The binder covers a patch of a DUF3284 domain-containing protein from Bacillales where a helical stretch lies beside several strands and their connecting loops. The binder is a nanobody, numbered sequentially along its chain, as is the target. All structures and outcomes here come from computation, so they are plausible but have not been measured.

Target sequence: MADFRSSVIIAKPLDEVFAYMLDLDNIHEIMPIVVKREKLTEGTITKGTMLKETRRVRASDITSTIEVLEYEENRRFTTKSDSNGLIVEYKYDFYEISEGTQVELEATVKTTGLRMKLTKPFLVKMMKHEDGNQLLNLKDMLEGNHPVEEAEEEKQEEELTEPADEHKKD

Starting nanobody: QVQLVESGGGLVQAGGSLRLSCAASGFTPSIYAMAWFRRAPGKEREFVAAIILRDGVLFYTDSVKGRFTISRDHAKNTVSLQMNSLRPEDTAVYYCATYLGARSPAYWGQGTRVTVSA

Co-folded model of the target and the binder:
Amino acid sequence: MADFRSSVIIAKPLDEVFAYMLDLDNIHEIMPIVVKREKLTEGTITKGTMLKETRRVRASDITSTIEVLEYEENRRFTTKSDSNGLIVEYKYDFYEISEGTQVELEATVKTTGLRMKLTKPFLVKMMKHEDGNQLLNLKDMLEGNHPVEEAEEEKQEEELTEPADEHKKD
Amino acid sequence: QVQLVESGGGLVQAGGSLRLSCAASGFTPSIYAMAWFRRAPGKEREFVAAIILRDGVLFYTDSVKGRFTISRDHAKNTVSLQMNSLRPEDTAVYYCATYLGARSPAYWGQGTRVTVSA
Repeated sequence: MADFRSSVIIAKPLDEVFAYMLDLDNIHEIMPIVVKREKLTEGTITKGTMLKETRRVRASDITSTIEVLEYEENRRFTTKSDSNGLIVEYKYDFYEISEGTQVELEATVKTTGLRMKLTKPFLVKMMKHEDGNQLLNLKDMLEGNHPVEEAEEEKQEEELTEPADEHKKD
Repeated sequence: QVQLVESGGGLVQAGGSLRLSCAASGFTPSIYAMAWFRRAPGKEREFVAAIILRDGVLFYTDSVKGRFTISRDHAKNTVSLQMNSLRPEDTAVYYCATYLGARSPAYWGQGTRVTVSA
């Protein structure tokens, strides 16, 4: 069962969305707290790839190791990170839909050692603060930076209001 | 350097109250969250309560809900734990912890002892 979920619809082809997300040069734009990810294993990213991730927290850098647990090109992938006993699994699923691409994220949080004593809601709140906007950032980068009034940072909500005539925009 | 100093522990009769305090110093950037943990004799350290300092969101373990209140004190990097209706099973060393982020190590204080007599 996921500890938190996120979903976004991106008006771009699925293969473009998938490739953008898997390009390590884009991670800082998707998760601003992440300075970089570096591949530790040879070859292209696939199941079993190991990454070193550096995050800037306040004035300090925190490094962790990420393992790619699942990888199915243009369909899904799963990462597992271990940061000082905080274990986070992110499962991403990509769906082609008429509006473009629907991206689903499921996050599972586990701990080892003393961190198992923290309440899950507290841990999840902290994790969402750091990583919770990743899909929204992905959308913004792929669709261009819009000063659109509905910068839907927290939720994607289409407010259906009846226009004056028939249809139009709105 | 960062420091956490707990205070307010002591001996109290069941049904009584204590107020613990944790003062954090040396944290130049803002602390993200502060929490209280406790370790009862013969047991592992367990979570008690936490506050996210930016938005004031509070968390409690079930056994203390309605009895304990975590709060942020004014004008200081200080949080308090008001403990009411104390029970003998609340007897523990209480530790303050600070978090700069989800993935950074917690900073721990030395602990303050609370003993609740029957």

The helical part of the patch runs from target L118 to D131, and the strands and loops contribute target residues such as R55, V57, R58, I62 and S83. Each design is built from and compared with the working design, the best so far, which is initially the starting nanobody. Every substitution is in the binder.

## Design 1: F59H, G101A

In CDR2, F59 rests against target P121, F122 and K125, while G101 in CDR3 only grazes target V57, M126 and E130. What do F59H and G101A do?

Prediction: Computed binding goes down. The binder shifts, H59 keeps only target P121, A101 meets target V57, and binder E44 loses its salt bridge to target K117. The smaller, more polar histidine probably covers the helix less well, though G101A may contribute.

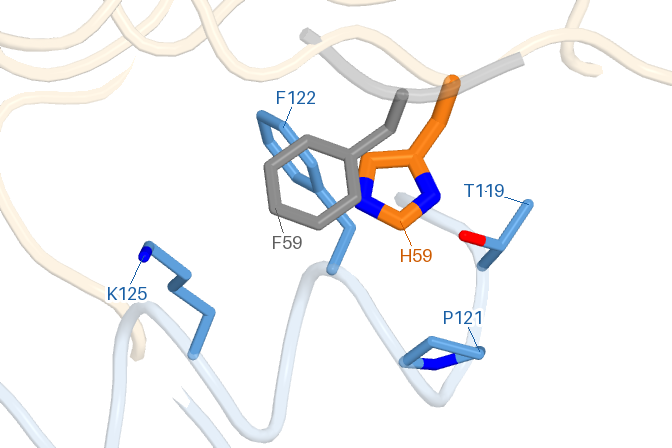
F59H is shown near target P121, F122 and K125, with the old side chain gray, the new one orange and target residues blue. Throughout, dashed lines are the polar contacts of just the one model drawn; only those that persist from model to model count as bonds in the text.

## Design 2: A33R, F59P

Both A33 in CDR1 and F59 touch target F122. How does the binder respond to A33R with F59P?

Prediction: Predicted affinity is far lower, and no reliable binding arrangement emerges. Arginine may crowd the target's phenylalanine, while proline removes an aromatic ring and may distort the binder's backbone.

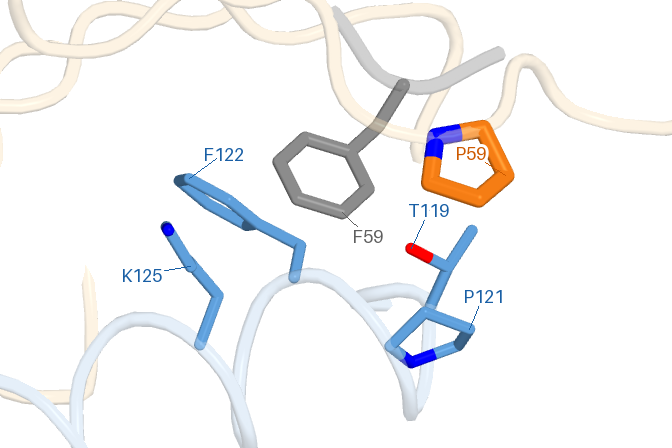
F59P is overlaid on the earlier design's pose, beside target P121, F122 and K125.

## Design 3: F59L, L100P

Binder F59 lies on the target helix, and L100 in CDR3 leans on target R58. What follows from F59L and L100P?

Prediction: The pair is expected to hurt badly, leaving the binder's placement uncertain. Leucine is hydrophobic but lacks phenylalanine's flat face, and proline restricts the CDR3 backbone. Either could be responsible.

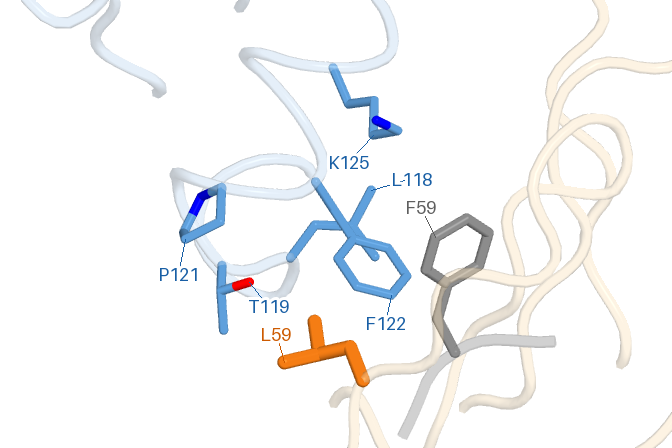
F59L appears with target L118, P121, F122 and K125.

## Design 4: G101S, R103F

Binder G101 makes little contact. R103 in CDR3 forms salt bridges with target E130 and D131 and touches target S83, M127 and the like-charged R55. What happens with G101S and R103F?

Prediction: Computed binding is about the same, and neither substitution is kept. In a shifted pose, S101 hydrogen-bonds to target E130, and F103 extends to target L86 and V88. These gains may offset the lost salt bridges.

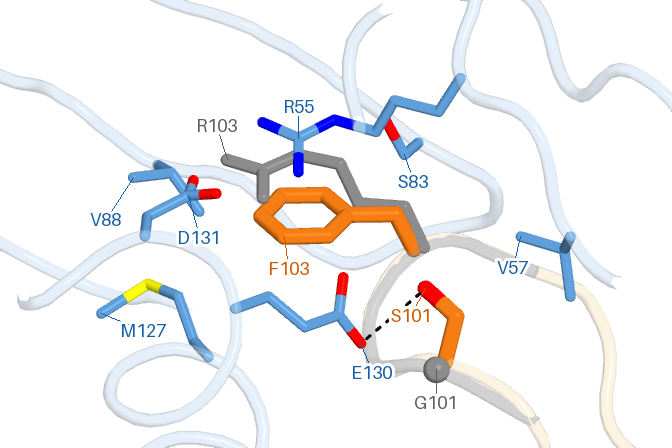
R103F and G101S are shown near target V57, V88, M127 and E130, with the old binder overlaid on the new pose.

## Design 5: A102S, R103F

In CDR3, A102 sits against target M126 and M127, and its backbone hydrogen-bonds to target E130, which also pairs with binder R103. How does R103F fare alongside A102S?

Prediction: This design underperforms in silico. The binder moves, and S102 exchanges those contacts for target V57, while F103 lies among hydrophobic target residues including L86 and L123. The contrast with design 4 suggests that a polar side chain suits the methionines poorly, although position 101 differs too.

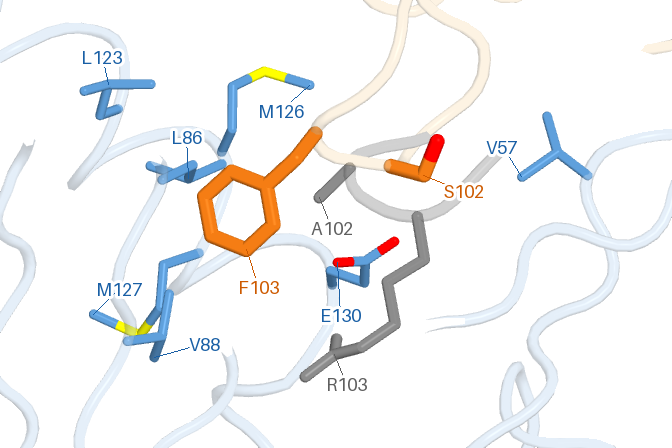
R103F and A102S are drawn with target V57, L86, M126 and M127, the old binder superimposed on the new pose.

## Design 6: Y32Q, I52Y, F59K, R103E

Y32 in CDR1 touches target M126 and H129, I52 and F59 in CDR2 share target F122 and K125, and binder R103 pairs with the target's acids. What is the effect of Y32Q, I52Y, F59K and R103E?

Prediction: Together they are predicted to diminish binding sharply, and the modelled complex is unreliable. Charge repulsion is plausible, since lysine would approach target K125 and glutamate target E130, but no single cause can be picked out.

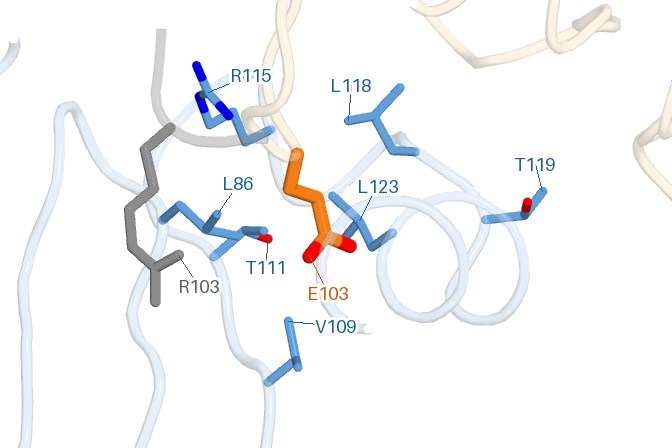
R103E is superimposed on the earlier design's pose, with target L86, R115, L118 and L123 drawn.

## Design 7: P29D, S30Y, I31D, R103E

In CDR1, P29 touches target R58, S30 makes a backbone hydrogen bond to it, and I31 brushes it. Binder R103 lies between target R55 and E130. Do P29D, S30Y, I31D and R103E suit these surroundings?

Prediction: Predicted affinity is lower. D29 and D31 form salt bridges with target R58, and E103 with target R55, but E103 also sits near target E130. The pose shifts, and binder Y32 leaves the helix. Repulsion and lost packing may outweigh the new charge pairs.

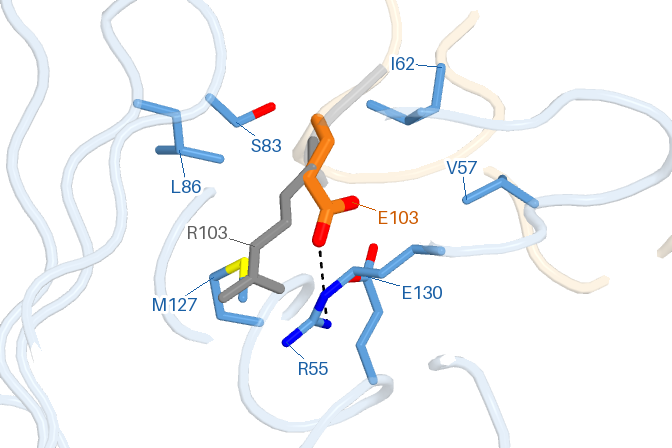
R103E is shown among target R55, S83, M127 and E130.

## Design 8: I31L, I52W, L100I, R103Y

Binder I31 and L100 lie by target R58, I52 touches target F122 and K125, and R103 bridges to target E130 and D131. What comes of I31L, I52W, L100I and R103Y?

Prediction: Computed binding falls. W52 adds target M126 and H129, and Y103 hydrogen-bonds to target S81, but the salt bridges disappear and binder positions 30, 31 and 100 lose their interactions with target R58. These mixed changes do not clearly explain the decline.

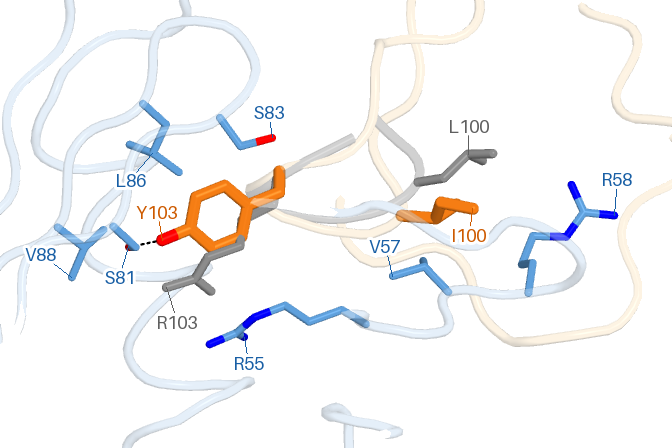
R103Y and L100I appear with target V57, R58, S81 and V88.

## Design 9: G101S, S104A

Binder G101 is only loosely engaged, and S104, also in CDR3, just skims target V57, I62 and N84. What do G101S and S104A change?

Prediction: The pair is expected to help, and both enter the working design. S101 settles against target V57 and A104 against target I62. Binder F47 gains target F122, although contacts with target K117 are lost. A closer fit to the strands may explain the gain, but neither substitution is tested alone.

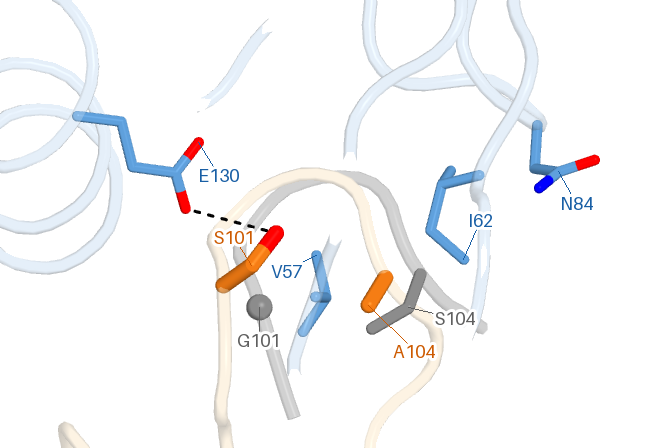
S104A and G101S are shown beside target V57, I62, N84 and E130.

## Design 10: S30Y, D55W, Y99L, R103Y

Binder S30 now only grazes target R58. D55 in CDR2 pairs with target K125, Y99 in CDR3 covers target L118, F122 and M126, and R103 retains its salt bridges. How do S30Y, D55W, Y99L and R103Y fare?

Prediction: The design underperforms severely in silico, with no dependable placement on the target. Removing salt bridges together with the ring of Y99 probably takes too much support from the helix interface.

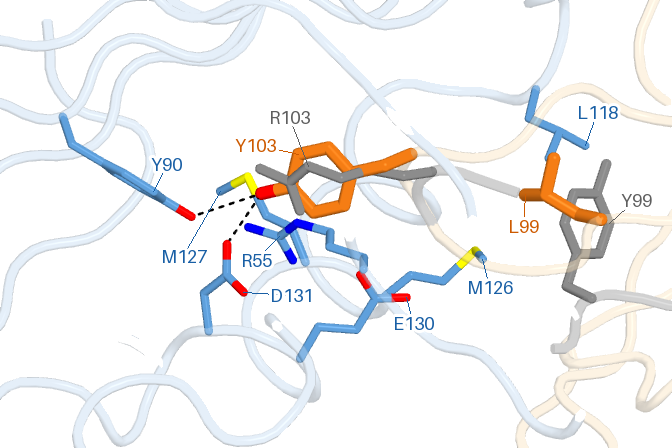
R103Y and Y99L are drawn with target L118, M126, E130 and D131.

## Design 11: A50M, I52Y

In CDR2, A50 and I52 both meet target F122, and I52 also reaches target K125. What does enlarging them through A50M and I52Y do?

Prediction: Computed binding drops steeply. M50 still touches target F122, but Y52 keeps only target K125. The space around the phenylalanine may be too tight for the added bulk, though this modest change in contacts hardly explains so large a loss.

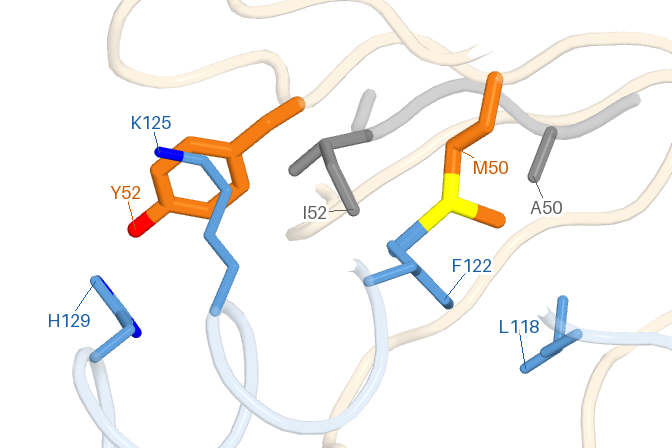
I52Y and A50M appear near target L118, F122, K125 and H129.

## Design 12: F59M, A104F

Binder F59 spans target P121, F122 and K125, while A104 touches target I62. What results from F59M with A104F?

Prediction: These substitutions are expected to hurt. F104 spreads across target V57, S60 and I62, but M59 misses target K125 and binder F47 loses target F122. Flexible methionine may be a poor replacement for the ring, or position 104 may prefer a small residue.

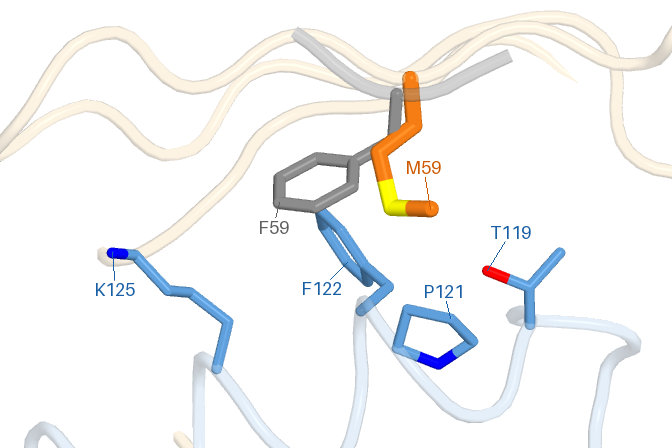
F59M is shown with target T119, P121, F122 and K125.

## Design 13: F59I, Y99N

The rings of binder F59 and Y99 both contact target F122 and its helical neighbours. How does the interface respond to F59I and Y99N?

Prediction: Predicted affinity is much lower, and the binder finds no convincing pose. The likely cost is lost aromatic packing, with a short, polar asparagine left facing a hydrophobic surface.

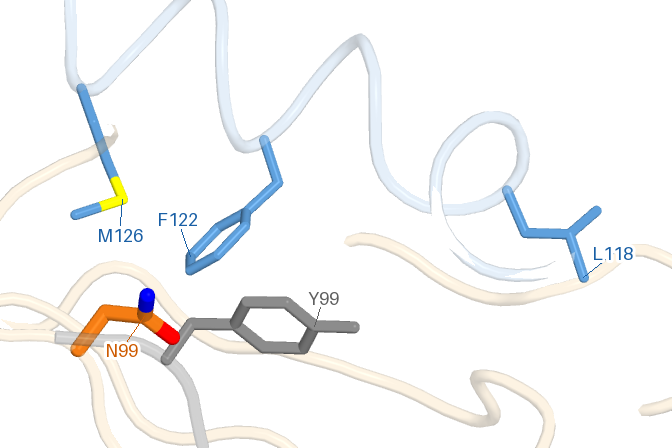
Y99N is drawn beside target L118, F122 and M126.

## Design 14: S30Y, Y32S, F59V, R103D

Binder S30 brushes target R58, and Y32 touches target M126 and H129 while hydrogen-bonding to the target K125 backbone. Binder F59 lies on the helix, and R103 pairs with its acids. What about S30Y, Y32S, F59V and R103D?

Prediction: They are predicted to diminish binding greatly, and the new contacts cannot be assigned with confidence. Serine and valine would cover less of the helix, and aspartate may be repelled by target E130 and D131.

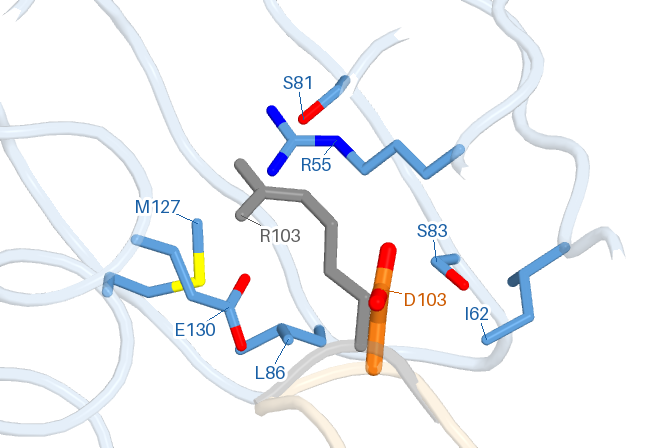
R103D appears among target R55, S83, M127 and E130.

## Design 15: Y32N, L100R, R103Y, A106P

Binder Y32 contacts target K125, M126 and H129, L100 now touches target V57, and R103 bridges to target E130 and D131. A106 in CDR3 has no lasting contact. What do Y32N, L100R, R103Y and A106P bring?

Prediction: Computed binding goes up, and all four join the working design. In a shifted pose, Y103 reaches target L86 and V88 and hydrogen-bonds to target Y90 and D131, while R100 hydrogen-bonds to target S60. N32 makes little contact and P106 none that persists.

Tyrosine plausibly suits this partly hydrophobic, partly polar site, and it removes a positive charge beside target R55. However, R103Y also occurs in designs 8 and 10, so it does not ensure a gain.

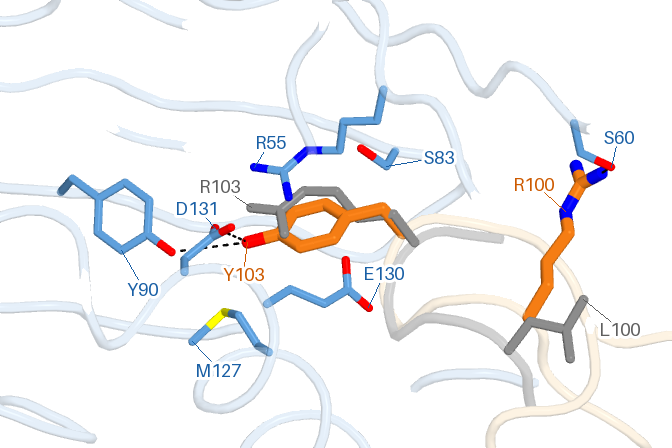
R103Y and L100R are shown with target R55, S60, Y90 and D131.

## Design 16: R54I, V57S

In CDR2, R54 lies against target H129 and hydrogen-bonds to it, while the binder's own V57 touches target K125. How do R54I and V57S compare?

Prediction: This design outperforms the working design in silico and replaces it. I54 packs against target H129, S57 hydrogen-bonds to target K125, and binder D55 gains contact with target H129. Serine may be a better partner for the lysine's charged tip while isoleucine maintains packing, though their effects cannot be separated.

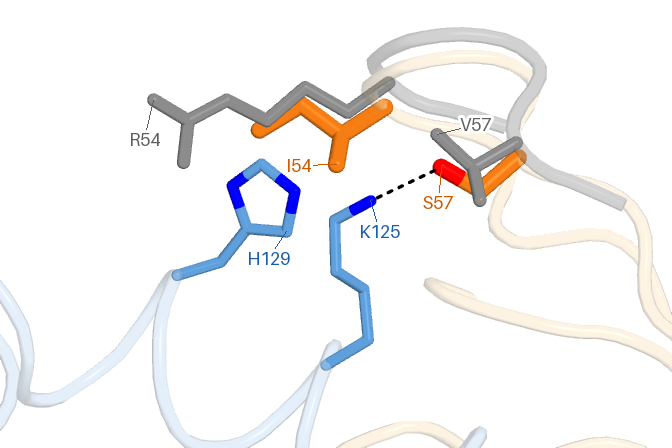
R54I and V57S appear beside target K125 and H129.

## Design 17: S101N, A102L

Binder S101 now hydrogen-bonds to target E130, and A102 nestles against target M126 and M127. What happens with S101N and A102L?

Prediction: Predicted affinity is far lower, so neither is kept. N101 touches target E130 without that hydrogen bond. L102 reaches target L86, but binder F37, D55 and Y99 lose contact with target T119, H129 and L123, respectively. The larger side chains may keep the binder from seating closely.

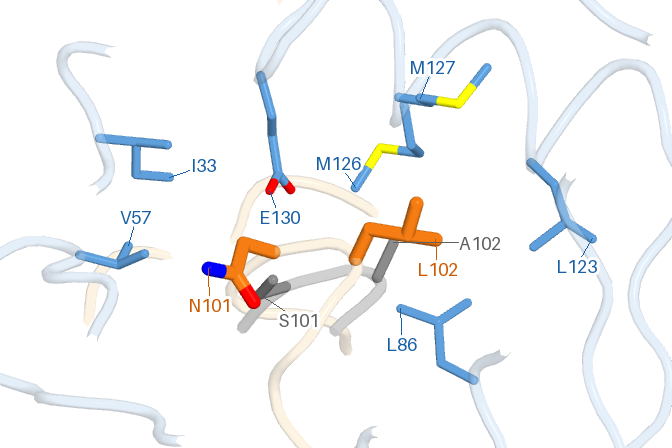
A102L and S101N are drawn with target L86, M126, M127 and E130.

## The resulting nanobody

Design 16 is the best overall, with far higher predicted affinity than the start and a confidently modelled interface. It carries Y32N, R54I, V57S, L100R, G101S, R103Y, S104A and A106P.

Final sequence: QVQLVESGGGLVQAGGSLRLSCAASGFTPSINAMAWFRRAPGKEREFVAAIILIDGSLFYTDSVKGRFTISRDHAKNTVSLQMNSLRPEDTAVYYCATYRSAYAPPYWGQGTRVTVSA

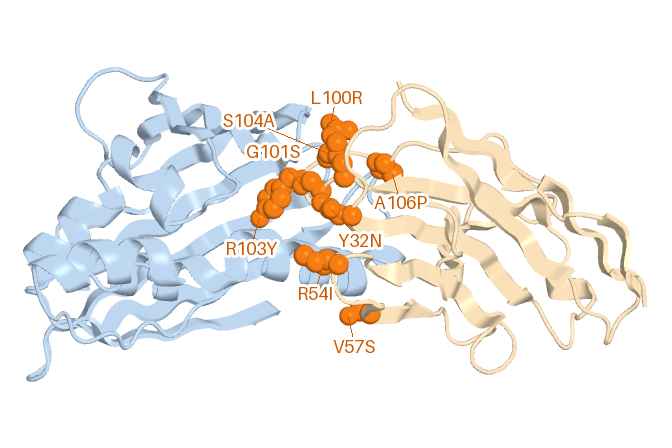
The whole final complex is shown with the target pale blue, the binder pale orange and side chains that differ from the start as orange spheres.

Along the target helix, the predictions favor aromatic binder residues F47, F59 and Y99 around target F122, with a small A50 and an aliphatic I52 nearby. Target K125 suits polar partners such as binder D55 and S57, and target H129 accepts the hydrophobic I54.

In CDR3, they favor small residues at 101, 102 and 104: serine to bond with target E130, and alanines against target M126, M127 and I62. Alongside these, binder R100 bonds to target S60, and Y103 combines ring packing with hydrogen bonds to target Y90 and D131.

The predictions disfavor designs that replace binder F59 or Y99, enlarge positions 33, 50 or 52, make 102 polar or bulky, or put an acid at 103. Because every design changes several residues at once, these preferences are inferred from combinations.